User: The target is a tautomerase family protein from an Actinomycetes bacterium.

Target sequence: MPYTKVYATAGRTPEQKQALMAAVHRGLVDGAGIPDWDKQIRLFEFGPDDMLLPDTDDYASYLLIEVTGYPRSLEVKRDLYASLVTQLETVGVDRKDTKIIYFDIQPDSWGVQGGRAGSDVAAEAAAGADTGWSAKY

Starting binder: MILRKIEPEQEILNLAKLMGAKVYQFKDEDGNIYVLIEYKGKETKFVVPASDSPEDASDTIMLVILLVVKEEDN

Predicted complex (target, then binder):
């Protein structure tokens, strides 16, 4: 978690697609503290006939990122947005062309761990048997 | 049983800070993760088995933080 959708102009090579998604992942790692192994990025490409844009926008440079995840502070979100645009510049995306939406979701909106509600996973974990453990380290 | 204190992942620390909670993690020799959450004077203790994937472990910890805060604030 999080799960990230990237909406982009078509025409990139396979290598360019991988570089684009890797830049988004680096932005998530650096900006939001996402573990490097937690790669959940999906690319959606659109031809010029598949977009309706404001007259002032350029199809050739279109990029939208939708990040869906656990609640984060405004400070973390600011860092995430800044890190995303910085990393995307390394793969040729102008920072003014990068738009980002963050969706905060609640545990009830998760079906995880074999189709369990995230609230049920939490409740069952928290209700676990008294272990009697105390930390000695 | 001997528990080693481990550093929680930054994502978990960020969520705990946002919610006003403190999170401490420990690991036993078998790799089970022992978690302590402190929120508004209440302690919640639980164990994530070593058999859980890193993703499931991280999700469980973060989901419990959200639950504890919701229950105590209601």

Model: All structures and effects described here come from computer prediction, not measurement.

User: The first step is N14V with V64Y. Binder N14, in helix 1, touches target V76, and V64, in helix 2, meets target A122. What happens?

Model: Predicted affinity is far lower. The complex cannot be placed reliably, so the new contacts are unknown. Tyrosine may be too bulky against A122, though losing the polar asparagine could also matter.

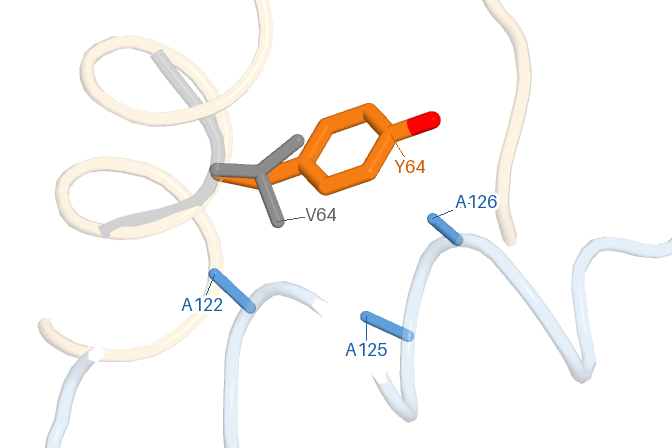
V64Y beside target A122, A125 and A126, with the old side chain gray, the new one orange and target residues blue. These views use one predicted model apiece and draw its polar contacts as dashes; the text follows the consensus of the predictions, so the two can differ.

User: What about L18I, F46P and P54I? Binder L18 lies against target P71, R72 and S73, F46 against A125, and P54 against W37.

Model: The predicted effect is strongly negative. I18 moves to target A32, G33 and V76, P46 shifts to W133, and I54 stays on W37. Proline lacks a backbone NH and may disrupt strand 3, while isoleucine's early branching may fit poorly at 18.

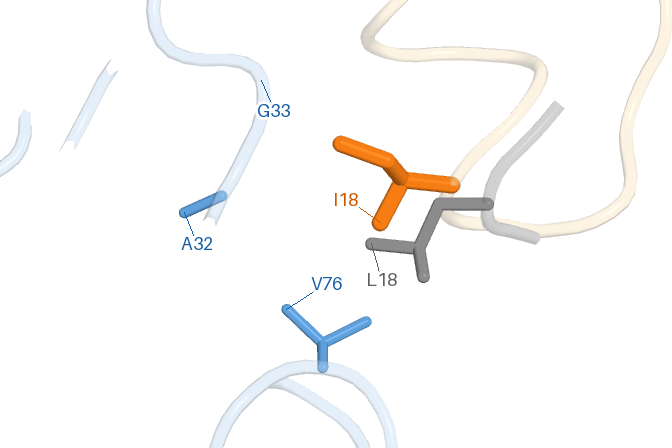
L18I, with the old binder overlaid on the new pose, near target A32, G33 and V76.

User: Next come L18M, at that same site, and M62Q. Binder M62, in helix 2, rests on target Y70.

Model: This is expected to be a stronger binder, and it becomes the baseline. M18 keeps all of leucine's partners, while Q62 stays on Y70 and adds a hydrogen bond to target R72. That bond is a plausible cause, although flexible methionine may contribute.

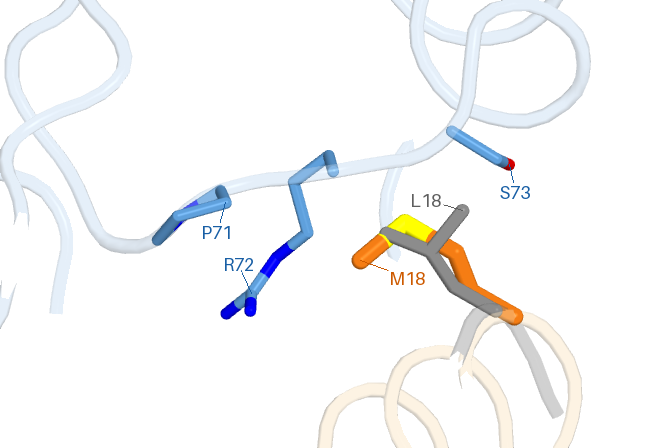
L18M beside target P71, R72 and S73.

User: And E9Q with E11P? Binder E9 touches target P35. E11, in helix 1, contacts target I34 and P35, bonds backbone to backbone with G33, and forms a salt bridge with R72, though it sits near acidic D38.

Model: Predicted affinity is lower. Q9 still touches P35. P11 stays in place and its backbone bonds to R72, but the G33 bond and the salt bridge disappear. Proline has neither an NH nor a charge, which probably explains the decline.

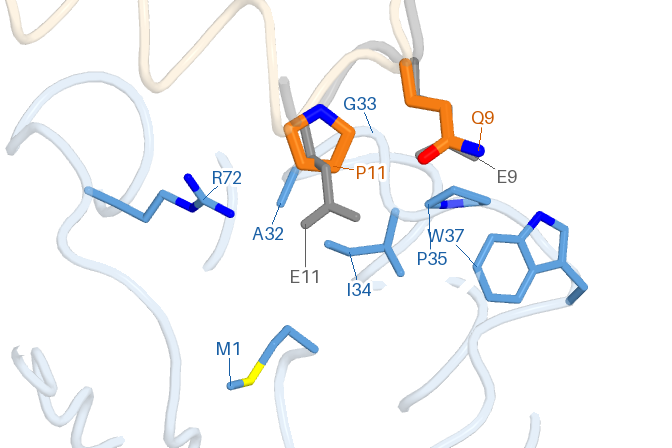
E11P and E9Q, with target G33, I34, P35 and R72 among those drawn.

User: What do Q10V and Y24S do? Binder Q10 sits against target G33, and Y24, in strand 1, against Y137.

Model: The predicted effect is about neutral, and the baseline stands. V10 still meets G33, while S24 has no lasting contact, suggesting that the ring on Y137 is dispensable here.

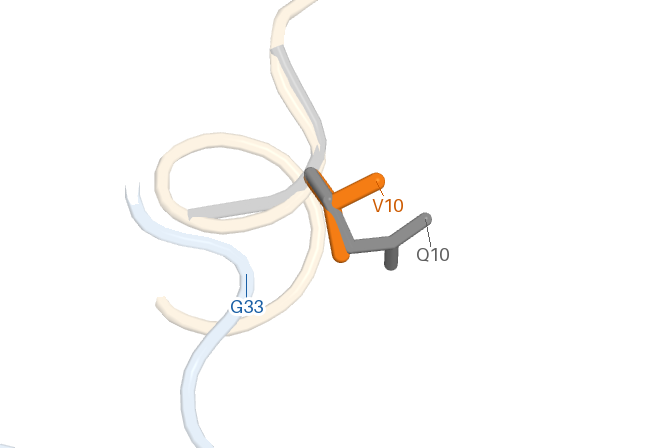
Q10V beside target G33.

User: Now Q10K, Y34R and P54D. Binder Q10 touches target G33, Y34 in strand 2 touches W133, and P54 in helix 2 touches W37.

Model: The predicted effect is positive, so all three carry forward. Each keeps its partner, and R34 adds a salt bridge to target D130. Arginine can lie along an aromatic ring while reaching an acid, which may account for the gain. Aspartate also suits the start of a helix, so D54 may help.

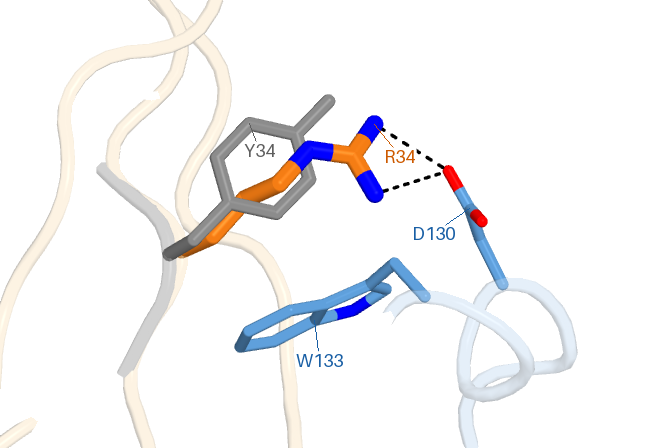
Y34R beside target D130 and W133.

User: How about L67M and E72Q in helix 2? Binder L67 covers target A122 and A123, and binder E72 has no stable contact.

Model: Predicted affinity hardly moves, so neither is kept. M67 covers the same alanines and Q72 stays unengaged. This small nonpolar patch seems to accept either leucine or methionine.

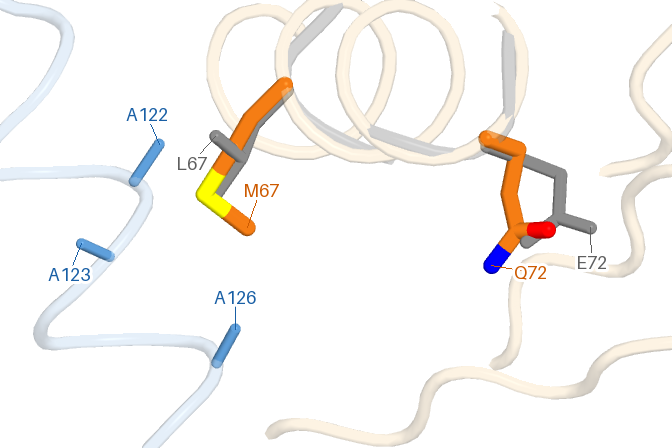
L67M and E72Q, with target A122, A123 and A126.

User: Then E11K, M18I and D56Y? Binder E11 pairs with target R72, M18 spans P71 to S73, and D56 touches Q113 and bonds to it through its own backbone.

Model: The result is expected to be a much weaker binder. K11 trades the R72 salt bridge for one with target D38, I18 slides to S73 and V76, and Y56 adds a bond to the Q113 backbone. Binder D59 also loses its bond to target Y70. Isoleucine at 18 has again left P71 and R72, making it a suspect, though the charge reversal is another.

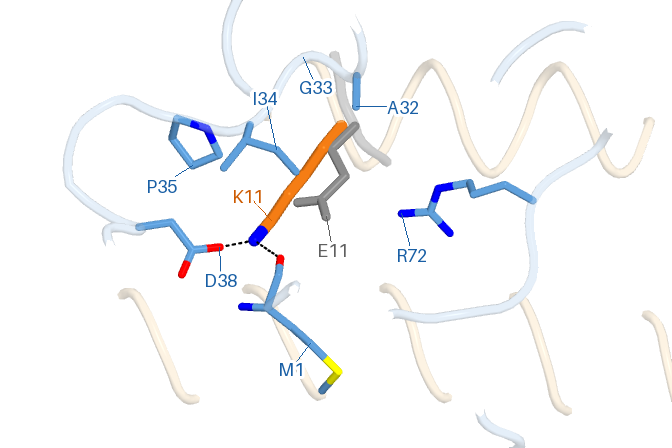
E11K among target residues including G33, D38 and R72.

User: What follows from R34Y and K45R? Binder R34 holds target D130 and W133. K45, in strand 3, lies against target T131 and W133 and bonds to both their backbones.

Model: The predicted effect is negative. Both new residues touch only W133, without the salt bridge or the backbone bonds. Arginine preserves the charge at 45, but its broad tip may not fit where lysine's amine does.

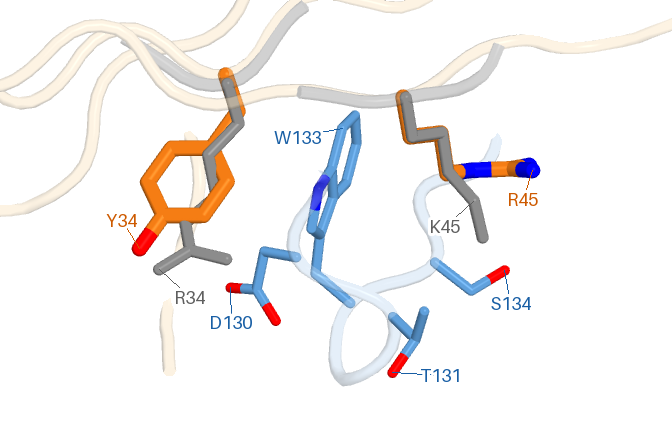
K45R and R34Y beside target D130, T131, W133 and S134.

User: What about E55W and K70S in helix 2? Binder E55 bonds to target Y3 and touches W37, near D38. K70 only grazes target D108.

Model: Predicted affinity is lower. W55 keeps a bond to Y3, contacts both rings and removes the like-charge pairing with D38, while S70 loses touch. These contacts do not readily explain the drop.

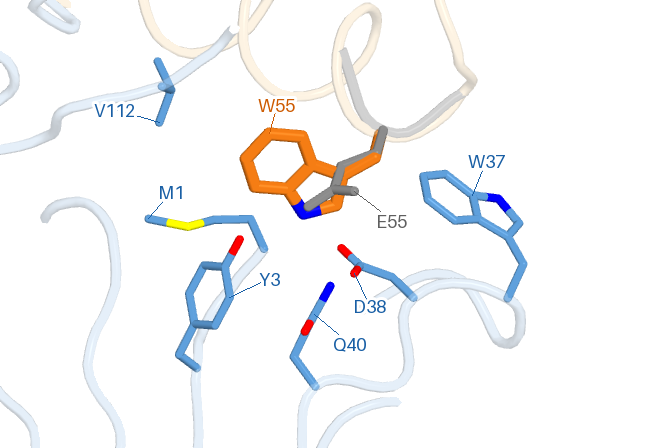
E55W among target residues including Y3, W37 and D38.

User: Next is K45M with F46V. Binder K45 bonds to the target backbone at T131 and W133, and F46 lies on A125.

Model: Here the predicted effect is strongly negative. M45 touches W133 without hydrogen bonding, and V46 remains on A125. Binder F26, L36 and E43 also lose contacts with the target's tail, at W133 and Y137. Lysine's amine may anchor this tail, though shrinking F46 could cost something too.

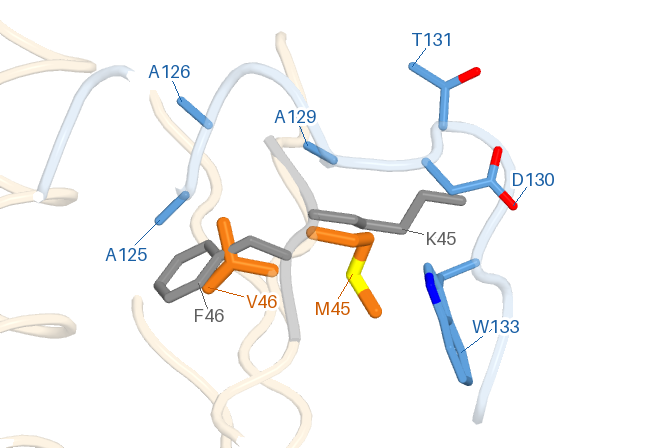
K45M and F46V near target residues including A125, T131 and W133.

User: And K5I, Y24E and T60K? Binder K5 brushes target Y137, Y24 rests on it, and T60, in helix 2, bonds to Q113 and touches V121.

Model: A far weaker binder is expected. I5 and E24 make no lasting contact, and K60 keeps both neighbors but loses the hydrogen bond. Since the earlier step tolerated losing Y24, a long lysine in threonine's place is a likely problem, although the new charge at 24 may contribute.

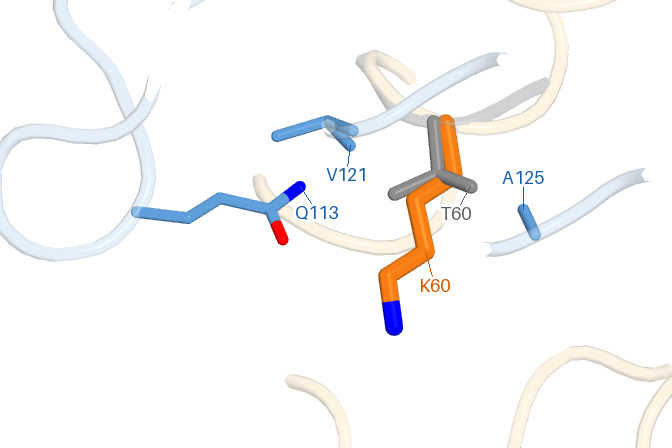
T60K beside target Q113, V121 and A125.

User: Consider E11Y, F26S and K45I. Binder E11 bonds to target G33 and R72, F26 in strand 1 covers W133 and A135, and K45 holds T131 and W133.

Model: Predicted affinity falls. Y11 keeps the G33 bond, hydrogen bonds to R72 and reaches target M1 and P2. However, S26 loses contact, I45 only skims Y137, and binder R34 loses its salt bridge. A looser hold on the tail probably outweighs anything tyrosine adds.

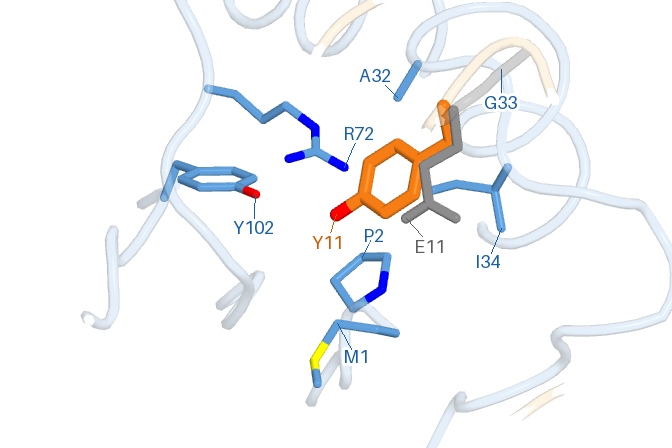
E11Y among target residues including M1, P2, G33 and R72.

User: What if R34Y comes with K45N? Those binder residues currently engage target D130, T131 and W133.

Model: This is expected to be a weaker binder. Y34 and N45 touch only W133, and binder M1 and F26 come off that ring. Asparagine can donate hydrogen bonds but may be too short to replace lysine, and the D130 salt bridge is gone again.

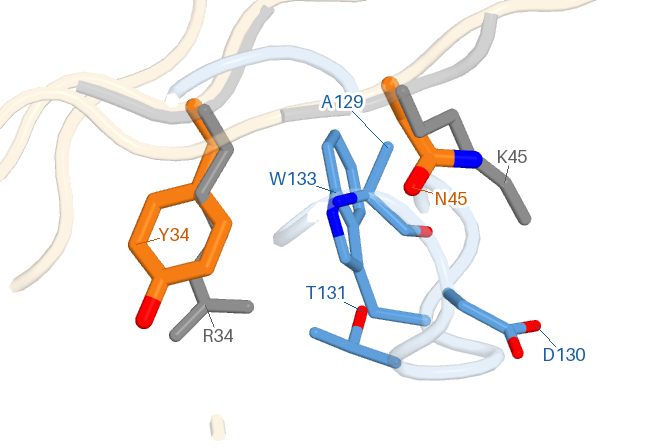
K45N and R34Y beside target A129, D130, T131 and W133.

User: How do F26W, L36W and K45Y fare? Binder F26 meets target W133 and A135, L36 in strand 2 meets Y137, and K45 meets T131 and W133.

Model: Their predicted effect is negative. W26 touches target W133 and K136, W36 switches to K136, and Y45 lies against D130 and W133 without the backbone bonds. Larger rings apparently cannot replace those polar links.

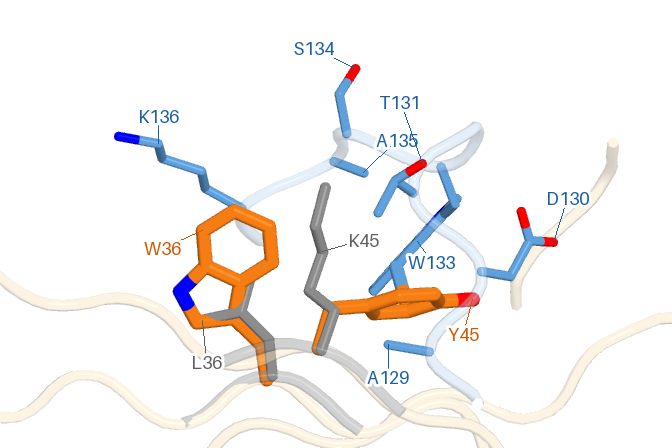
K45Y and L36W along the target's tail, including D130, W133 and K136.

User: Now E9Y and V35Y. Binder E9, in a loop, touches target P35, and V35, in strand 2, is at the edge of W133.

Model: Predicted affinity is essentially unchanged, and the baseline stays. Y9 keeps P35 and gains contact and a hydrogen bond with target W37, while Y35 remains peripheral. The extra contact may be too exposed to matter.

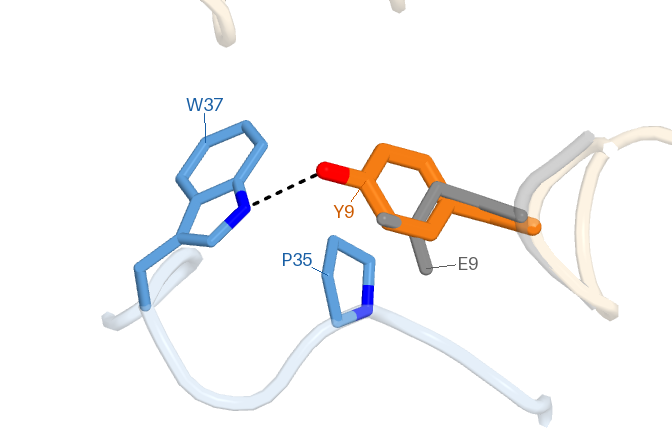
E9Y beside target P35 and W37.

User: What about K45R with E55Q? Binder K45 bonds to the tail's backbone, and E55 meets target Y3 and W37, close to D38.

Model: Predicted affinity is lower. Q55 keeps both contacts and removes the like charge, but R45 again lacks the backbone bonds, and binder Y24, L36 and E43 let go of target Y137. Arginine therefore looks the likelier cause.

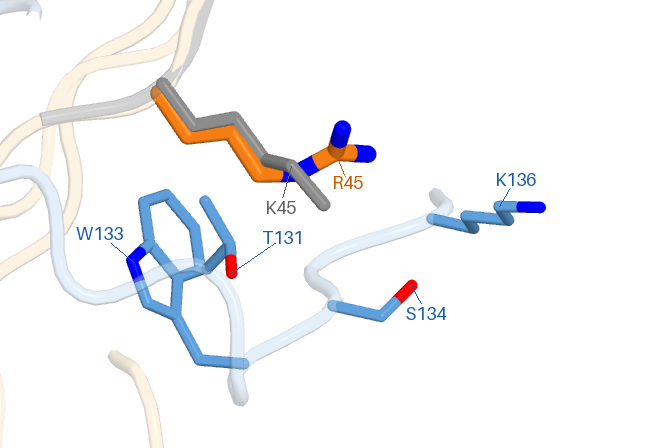
K45R beside target T131, W133, S134 and K136.

User: And E7K with M19F? In the baseline, neither binder E7, in a loop, nor M19, in helix 1, has a lasting target contact.

Model: The predicted effect is positive, and this becomes the baseline. K7 and F19 make no lasting contact either, so direct interactions do not explain the gain. Altered overall charge or packing within the binder might.

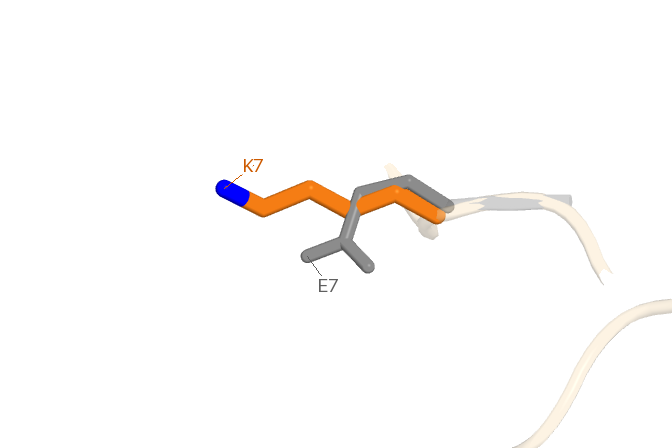
E7K, with no target residue near enough to be drawn.

User: What do L15G, K45E and Q62N do? Binder L15, in helix 1, grazes target P71 and R72. K45 touches T131 and bonds to the W133 backbone, and Q62 touches Y70 and bonds to R72.

Model: Predicted affinity is much lower, and the binder shifts position. G15 loses contact, E45 keeps a bond to W133 but leaves T131, and the shorter N62 loses R72. Glycine may also loosen the helix, and E45 brings negative charge near target D130, so each mutation could contribute.

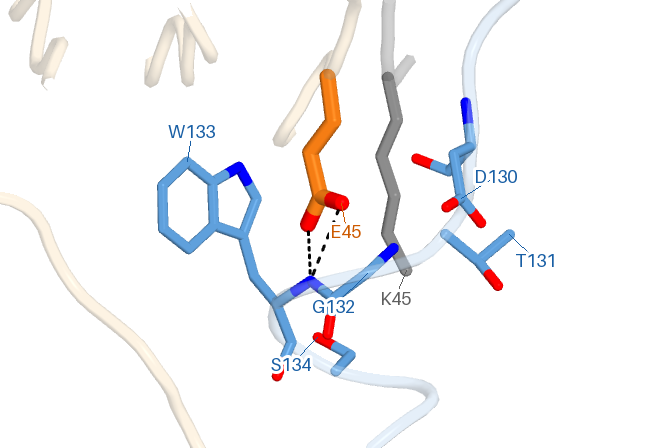
K45E beside target D130, T131, G132, W133 and S134.

User: Which design is best overall, and what does this target want?

Model: The best carries E7K, Q10K, L18M, M19F, Y34R, P54D and M62Q. It is expected to be a far stronger binder than the start, and its modelled interface is confident.

Final binder: MILRKIKPEKEILNLAKMFGAKVYQFKDEDGNIRVLIEYKGKETKFVVPASDSDEDASDTIQLVILLVVKEEDN

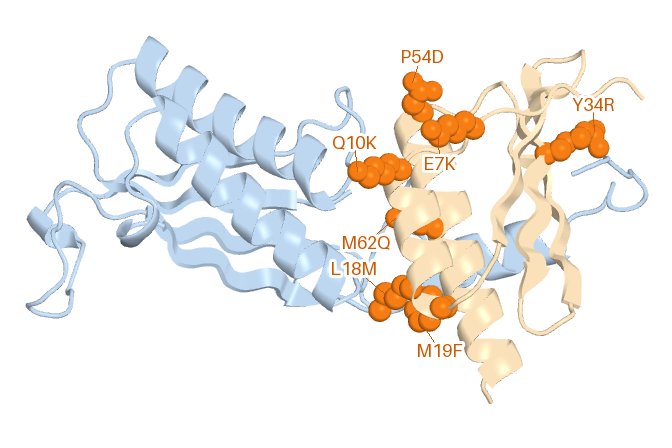
The final complex, with the target pale blue, the binder pale orange and side chains that differ from the start as orange spheres.

Mutations always come in groups, so individual preferences are inferences. In binder helix 2, the predictions favor nonpolar L63, V64, L66 and L67 over target Y70, P71, P107 and the helix around A122, with methionine tolerated at 67. Polar residues border this patch: E55 bonds to target Y3, D59 to Y70, T60 to Q113 and Q62 to R72.

In binder helix 1, they favor glutamate at 11, with a free backbone NH for target G33 and an acid for R72, and methionine at 18 across P71 to S73. On the binder's sheet, they favor F26 and R34 around target W133, with R34 also pairing with D130, and lysine at 45 bonding to the tail's backbone. Every step replacing K45 lowers predicted affinity.

The predictions also weigh against proline at binder positions 11 or 46, isoleucine at 18, lysine at 60 and, less certainly, tyrosine at 64. They favor preserving the existing hydrogen bonds and salt bridges over adding large aromatic rings.